# Mutating a nanobody against a HicB family antitoxin

The target is a HicB family antitoxin from a type II toxin-antitoxin system of Gammaproteobacteria.

Target sequence: MDIQFPAVFEPQEPSGFFVRFVDIPEAITQGEDRIECEYNGAEVLSLILEEYFETEREIPRPSANVKNAHYIAPDAEIQAALLNRWAKNNLPSNGHVVIAPPPTTKECFTKAGQAMATG

Its site combines an acidic helical surface (E43, E50, E51, E54), hydrophobic residues (V44, L47, I48), a strand (I28 to Q30) and the acidic pair D75 and E77.

Starting nanobody: EVQLVESGGGLVRAGGSLRLSCAASLRSSYFKRGSLGWFRQDPGKEREFVAAIRGSNGSTSYPDSVKGRFTISKDNARNAVYLQMNNLKPEDTAVYYCAVGTVFSDDAESYIYWGQGTQVTVSS

Modelled complex:
């Protein structure tokens, strides 16, 4: 399971896309097509998350089910650090850990929509 | 906070060479993974793009005005980026600034942290 954060790709002039992360405002980059945007997105996400670790900032959990977002994982080193940080913060007393597993959050979103439909 | 310190500026005759250095102090994530650039500025004018290097893979970009004469490089062990300037011309006279950001770009507005600048003067 990869830890993934939602990014939006916004068209820019004269070509290509501006890439920004919904939860990580400093994580900004660009690319000429989807493949490049995903690659550059992973790089910038890894950069900013490492900066957050170095400055002891709270790391926001990924937002689930963001419409029109591309879910992008940081590199393996950063993912391992996130899991370790969030495992330490999830003590048995009353902690809730939200790791936004890509594709599986669709089931939770679907259940919420179905509940509204039955009401 | 990222701090950038430029060095290597000075007075040089036309046709000569200089090597500018930019050392990043403290947090290395921007140096390792970000975009590292050089810009220059005459008084009263906008900053002009000179060179950029992508920290993650070493890709470089230059405007036509310096291509073939200037070379940007980095040294990961020293957390430093360099600008080798060859065949200098009087029009290269400017204050040179090192910058770092998250976007590999020739646009100064894409860069977040800036050095204080180092003067380069090329006499005819």
């Amino acid at each position: 399971m990869d830890i993934q954060f939602p990014a939006v790709f916004e068209p820019q002039e004269p070509s290509g896309f501006f890439v920004r992360f919904v939860d990580i405002p400093e994580a900004i980059t660009q690319g000429e097509d989807r493949i490049e945007c995903e690659y550059n997105g992973a790089e910038v996400l890894s950069l900013i998350l490492e900066e957050y670790f170095e400055t002891e900032r709270e790391i926001p959990r990924p937002s689930a089910n963001v419409k029109n977002a591309h879910y992008i994982a940081p590199d393996a080193e950063i993912q391992a650090a996130l899991l370790n940080r969030w495992a330490k913060n999830n003590l048995p007393s009353n902690g809730h850990v939200v790791i936004a597993p890509p594709p599986t959050t669709k089931e939770c979103f679907t259940k919420a929509g179905q509940a509204m439909a039955t009401g | 906070e990222v701090q950038l310190v430029e060095s290597g500026g000075g007075l040089v005759r036309a046709g000569g060479s200089l090597r500018l250095s930019c050392a990043a102090s403290l947090r290395s994530s921007y140096f390792k993974r970000g975009s590292l650039g050089w810009f220059r500025q005459d008084p009263g004018k906008e900053r002009e793009f000179v060179a950029a290097i992508r920290g993650s893979n070493g890709s470089t970009s230059y405007p036509d005005s310096v291509k073939g004469r200037f070379t940007i490089s980095k040294d990961n062990a020293r957390n430093a980026v360099y600008l080798q300037m060859n065949n200098l011309k009087p029009e290269d006279t400017a204050v040179y600034y090192c910058a770092v950001g998250t976007v590999f770009s020739d646009d100064a507005e894409s860069y977040i942290y800036w050095g204080q600048g180092t003067q380069v003067t090329v006499s005819s």

Numbering runs sequentially along each chain, without an antibody scheme. Mutated residues belong to the binder and their contact partners to the target. All structures and binding changes here are computed, not measured. Each trial is compared with the parent sequence, the best design up to that point.

## Trial 1: Y30W/V103N/D107N

Y30 in CDR1 rests against target L47 and E51. In CDR3, V103 touches T29 and Q30, while D107 has no steady partner. Is this variant predicted to improve on the parent sequence?

Result: Yes, an improvement, and all three mutations carry forward. The pose shifts: W30 contacts L47 and I48 and hydrogen-bonds to E51, N103 hydrogen-bonds to T29, and N107 stays free. Tryptophan plausibly suits this spot by pairing a broad hydrophobic ring with an NH donor, though no mutation is tested alone.

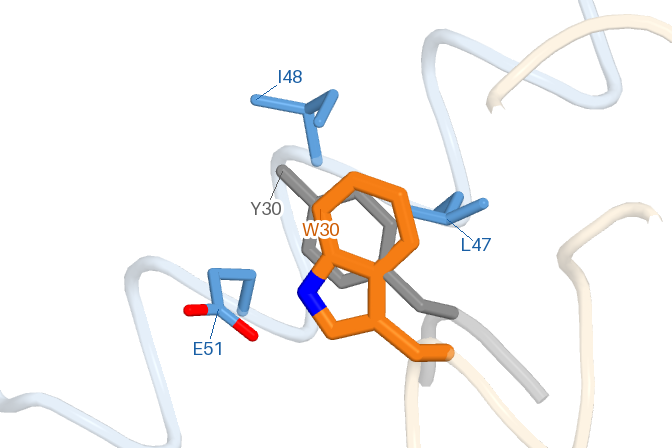
Y30W beside target L47, I48 and E51, with the old side chain gray, the new one orange and target residues blue. Here and below, any dashes link polar atoms that lie close in one sampled model; the text goes by what most predictions agree on, which may be fewer bonds.

## Trial 2: S56Q/S61Y

In CDR2, S56 hydrogen-bonds to target E43 and S61 lacks a lasting contact. Is the prediction gain, loss or no change?

Result: Gain, and both mutations are kept. Q56 hydrogen-bonds to Y39 as well as E43. Y61 lies against F109 and K111, hydrogen-bonding to the latter, and binder F49 also meets F109. The longer side chains probably help by reaching more of the target.

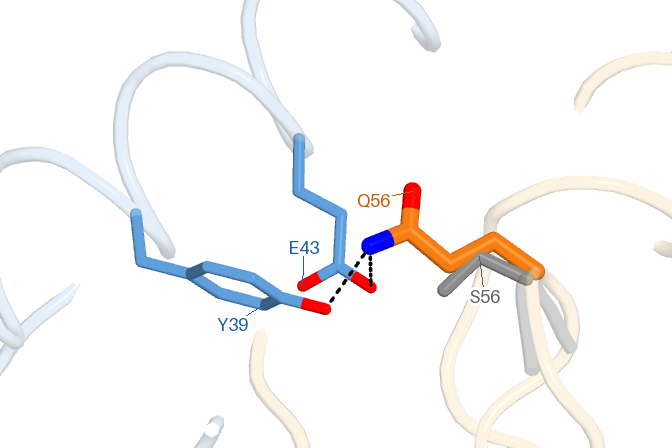
S56Q with target Y39 and E43, the old binder overlaid on the new pose.

## Trial 3: G34V/N103S/N107S

G34 in CDR1 grazes target L47, N103 hydrogen-bonds to T29, and N107 now touches A112. Is predicted affinity better than that of the parent sequence?

Result: No, far poorer. The variant cannot be placed reliably. Valine may crowd the space near L47, or serine may fall short of T29.

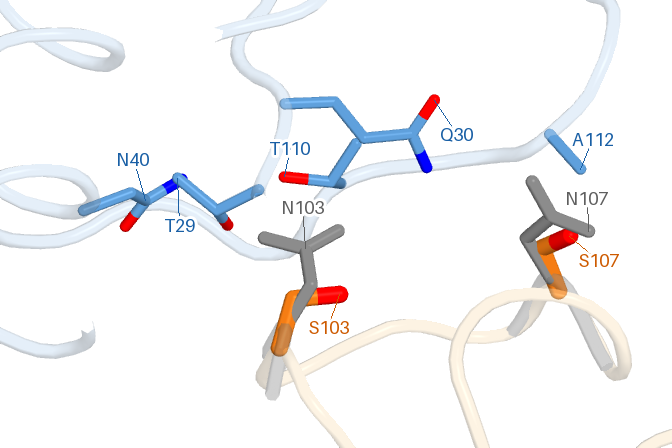
N103S and N107S overlaid on the earlier pose, with target T29, Q30, N40, T110 and A112.

## Trial 4: S28N/R33H/R54K

S28 in CDR1 hydrogen-bonds to target E54. R33, in the same loop, forms salt bridges with E50, D75 and E77. R54 in CDR2 pairs with E43 and E107. Is an improvement expected?

Result: No, a large step backward. The pose moves, N28 and K54 have no stable partners, and H33 turns to E43. Losing the arginines' salt bridges is a likely cause, since histidine is shorter and mostly neutral, and lysine offers fewer hydrogen-bond donors.

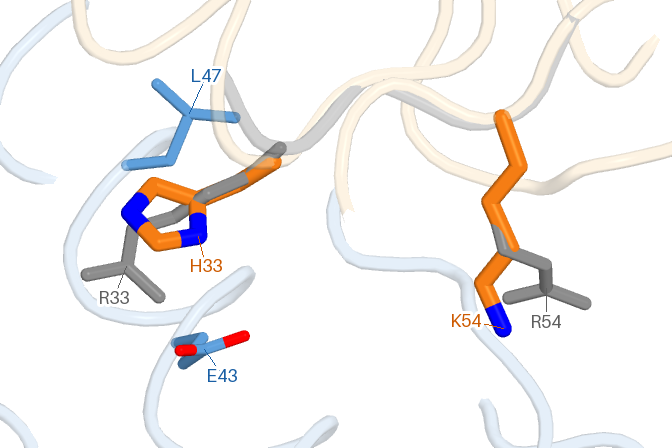
R33H and R54K with target E43 and L47, the old binder overlaid on the new pose.

## Trial 5: N103K/S110T

N103 hydrogen-bonds to target T29, and S110 in CDR3 brushes Q30. Do these mutations bring a computed gain, loss or no change?

Result: Loss. K103 lies against Q30 without the T29 hydrogen bond, while T110 remains marginal. The pose shifts, and binder F49 and R54 lose contacts with target F109 and E107 respectively. A short amide seems to suit the strand better than a long, charged side chain.

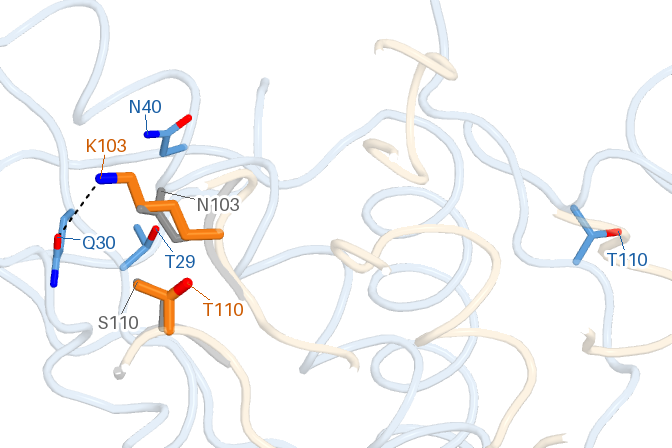
N103K and S110T with target T29, Q30, N40 and T110.

## Trial 6: R27Q/F31L/S35A

In CDR1, R27 lies along target E51, E54 and T55, with a salt bridge to E51. F31 and S35 make no steady target contact. Does modelled affinity rise above that of the parent sequence?

Result: Yes, better affinity, and all three carry forward. Q27 keeps the same neighbours without the salt bridge, L31 and A35 stay out of contact, and binder Q56 loses its hydrogen bond to E43. The contacts do not explain this gain.

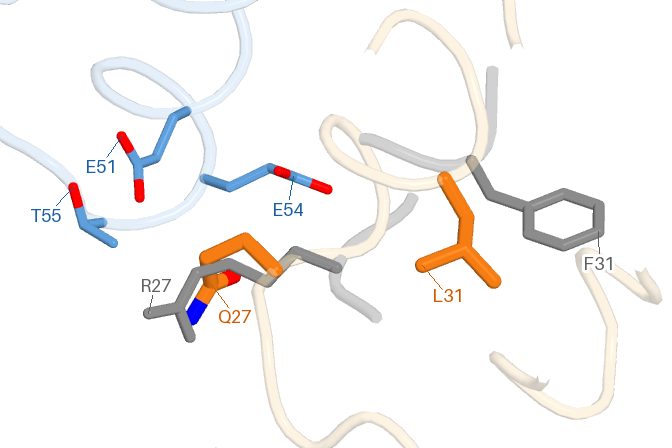
R27Q and F31L with target E51, E54 and T55.

## Trial 7: S28T/R54L/S59R

S28 hydrogen-bonds to target E54. R54 now touches Y39, hydrogen-bonds to N40 and forms a salt bridge with E43. S59 in CDR2 has no regular partner. Is this predicted to beat the parent sequence?

Result: No, it falls far behind, with no dependable binding pose. Leucine can supply neither the charge nor the hydrogen bonding of R54, making it the leading suspect.

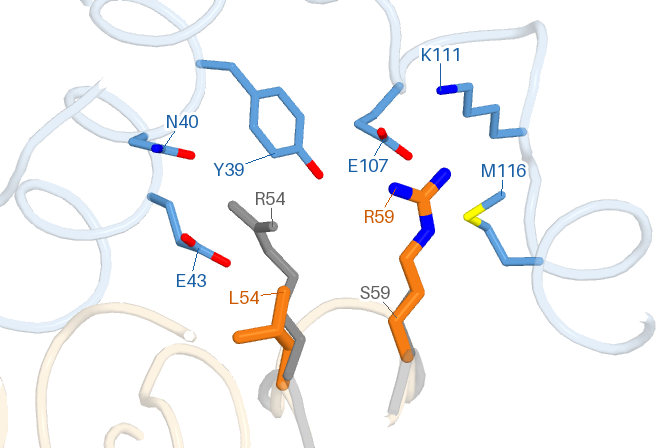
R54L and S59R overlaid on the earlier pose, with target Y39, N40, E43, E107, K111 and M116.

## Trial 8: Q27Y/R33Y/Q56N

Q27 rests on target E51, E54 and T55, R33 pairs with E50, D75 and E77, and Q56 hydrogen-bonds to Y39. Is the expected outcome gain, loss or no change?

Result: A large loss, and the binder's placement is uncertain. Tyrosine at 33 leaves the acidic cluster without the arginine's charge, which probably hurts. The shorter N56 may also miss Y39.

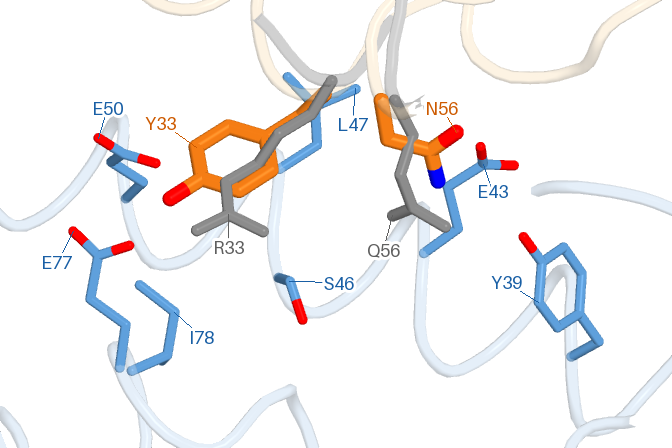
R33Y and Q56N overlaid on the earlier pose, with target Y39, E43, S46, L47, E50, E77 and I78.

## Trial 9: G34W/T102D/S105G

G34 skims target L47. In CDR3, T102 hydrogen-bonds to the I28 backbone and touches V44, while S105 just reaches Q30. Does this set give better predicted affinity?

Result: No, much poorer, and no convincing complex emerges. Aspartate would put a negative charge beside hydrophobic V44 on an already acidic target, and tryptophan may not fit where glycine sits.

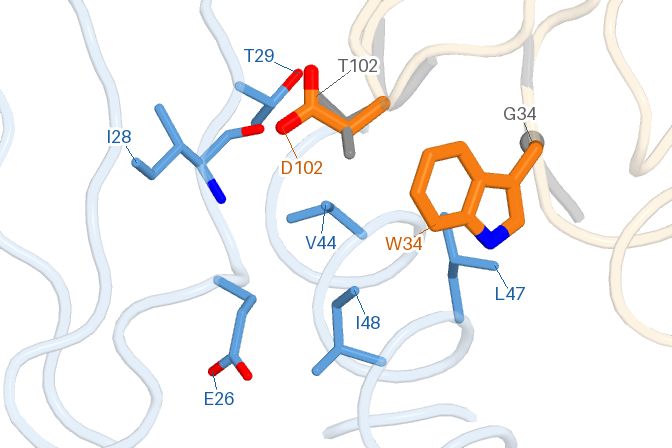
T102D and G34W overlaid on the earlier pose, with target E26, I28, T29, V44, L47 and I48.

## Trial 10: R54S/S105G/Y113V

R54 engages target Y39, N40 and E43. In CDR3, S105 and Y113 only graze Q30 and E51 respectively. Is the variant an improvement in the model?

Result: No, a major setback, with the pose unresolved. Serine is short and uncharged, so the missing E43 salt bridge is a plausible cause, although the other mutations could disturb CDR3.

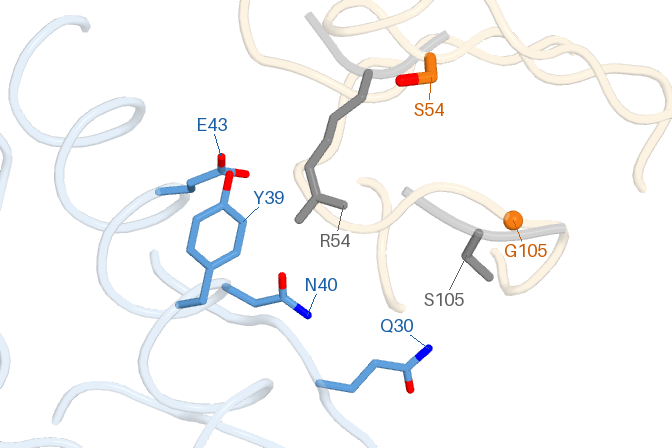
R54S and S105G with target Q30, Y39, N40 and E43.

## Trial 11: G34M/R54L/Q56L

G34 sits at the edge of target L47, while R54 and Q56 both contact Y39 and E43. Gain, loss or no change in predicted binding?

Result: A large loss, without a trustworthy pose. The leucines offer greasy side chains to a polar, charged patch, a likely mismatch. Methionine at 34 may add crowding.

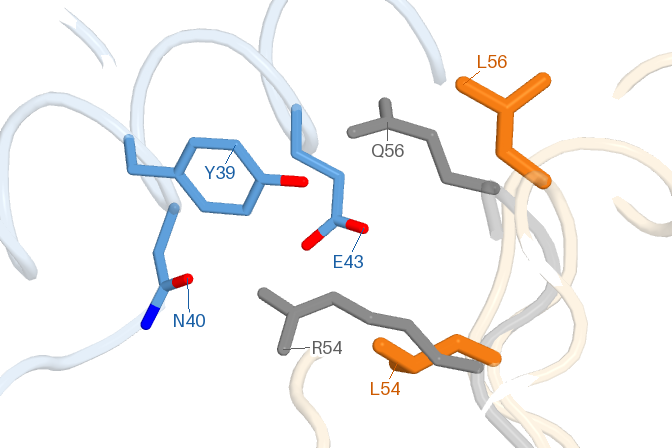
R54L and Q56L overlaid on the earlier pose, with target Y39, N40 and E43.

## Trial 12: K32R/R33N

K32 in CDR1 forms salt bridges with target E50 and E77. R33 pairs with these and D75, and touches S46 and L47. Is affinity expected to exceed that of the parent sequence?

Result: No, it is far poorer, and the model cannot settle on a pose. K32R preserves charge, so suspicion falls mainly on the short, neutral N33. Arginine next door does not rescue it.

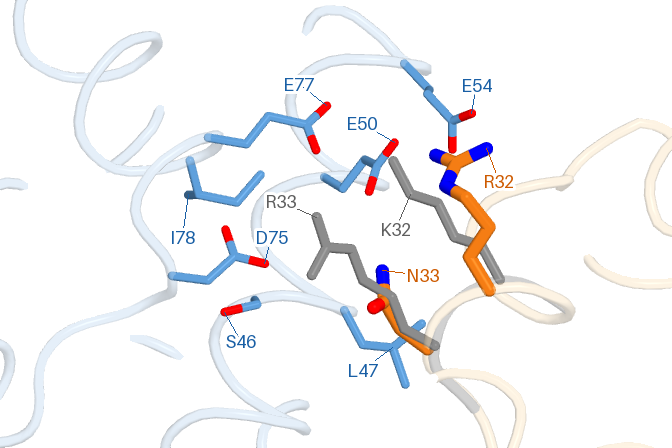
R33N and K32R overlaid on the earlier pose, with target S46, L47, E50, E54, D75, E77 and I78.

## Trial 13: R33G/S59R/N103L

R33 holds the target's acidic cluster, S59 has no steady partner, and N103 now hydrogen-bonds to T29 and Q30. Do these mutations improve the prediction?

Result: No, a large step backward. G33 only brushes E43 and L47, and R59 finds no partner. L103 contacts F18, I28, T29 and Q30, but lacks the amide's hydrogen bonds. Its added packing apparently cannot offset the lost polar interactions.

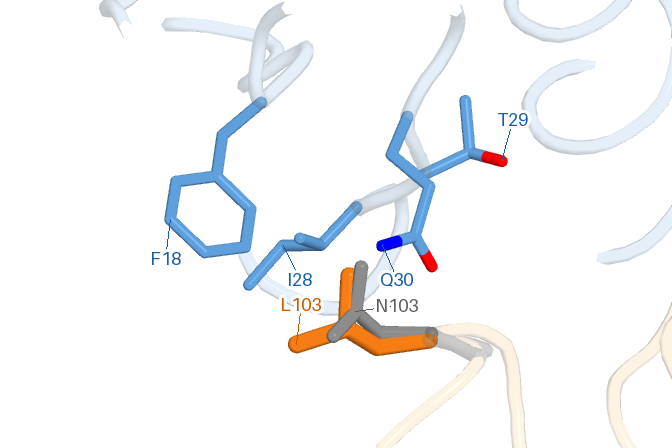
N103L with target F18, I28, T29 and Q30, the old binder overlaid on the new pose.

## Trial 14: S28N/W30L/T102Q

S28 hydrogen-bonds to target E54, W30 covers L47 and I48 while bonding to E51, and T102 contacts V44 and the I28 backbone. Is the computed effect gain, loss or no change?

Result: A large loss, with no reliable placement. Leucine lacks tryptophan's breadth and NH donor, and the larger N28 and Q102 may spoil close hydrogen bonds. Any of these could be responsible.

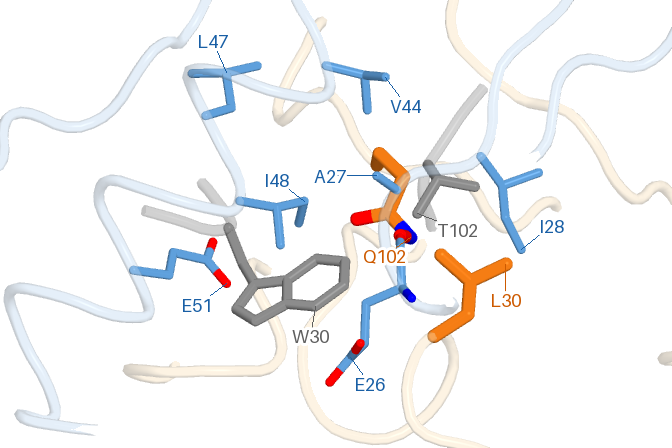
T102Q and W30L with target E26, A27, I28, V44, L47, I48 and E51.

## Trial 15: R54K/Y113F

R54 contacts target Y39, N40 and E43, while Y113 lightly touches E51. Does this pair raise predicted affinity?

Result: No, it drops sharply, and the pose is undetermined. Lysine keeps the charge, so arginine's flat, multi-donor guanidinium group may be what matters, though the lost hydroxyl at 113 could contribute.

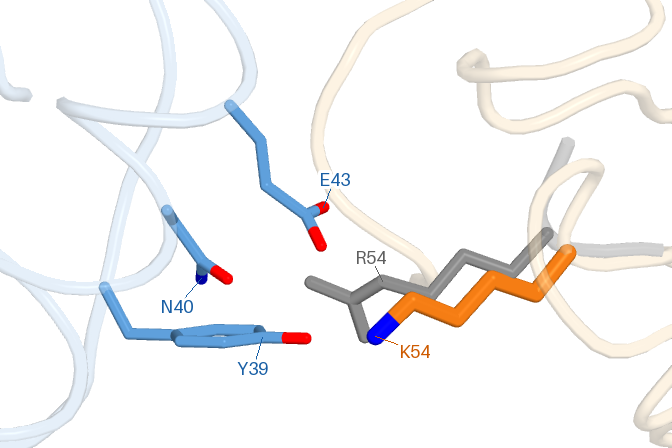
R54K with target Y39, N40 and E43.

## The best design

The best design comes from trial 6 and carries R27Q/Y30W/F31L/S35A/S56Q/S61Y/V103N/D107N. It is predicted to bind far better than the start, with a confidently modelled interface.

Final sequence: EVQLVESGGGLVRAGGSLRLSCAASLQSSWLKRGALGWFRQDPGKEREFVAAIRGQNGSTYYPDSVKGRFTISKDNARNAVYLQMNNLKPEDTAVYYCAVGTNFSDNAESYIYWGQGTQVTVSS

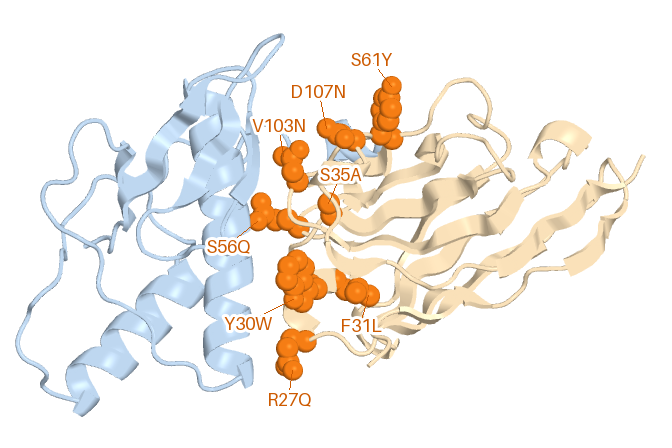
The whole final complex, with the target pale blue, the binder pale orange and side chains that differ from the start as orange spheres.

## What this target wants

The predictions favor arginine at binder position 33, facing target E50, D75 and E77 alongside K32, and at 54, facing N40 and E43. Every variant replacing either arginine fares far worse, though each carries other mutations too. Positive charge is not needed everywhere: Q27 serves beside target E51.

The favored design also uses tryptophan at 30 over target L47 and I48, serines at 28 and 29 for hydrogen bonds to E54, and glutamine at 56 to reach Y39. Along the target's strand, it uses the compact polar side chains T102 and N103.

The predictions argue against hydrophobic replacements at these polar contacts and against lysine as a stand-in for R54. More tentatively, they discourage bulk at G34 and negative charge at 102.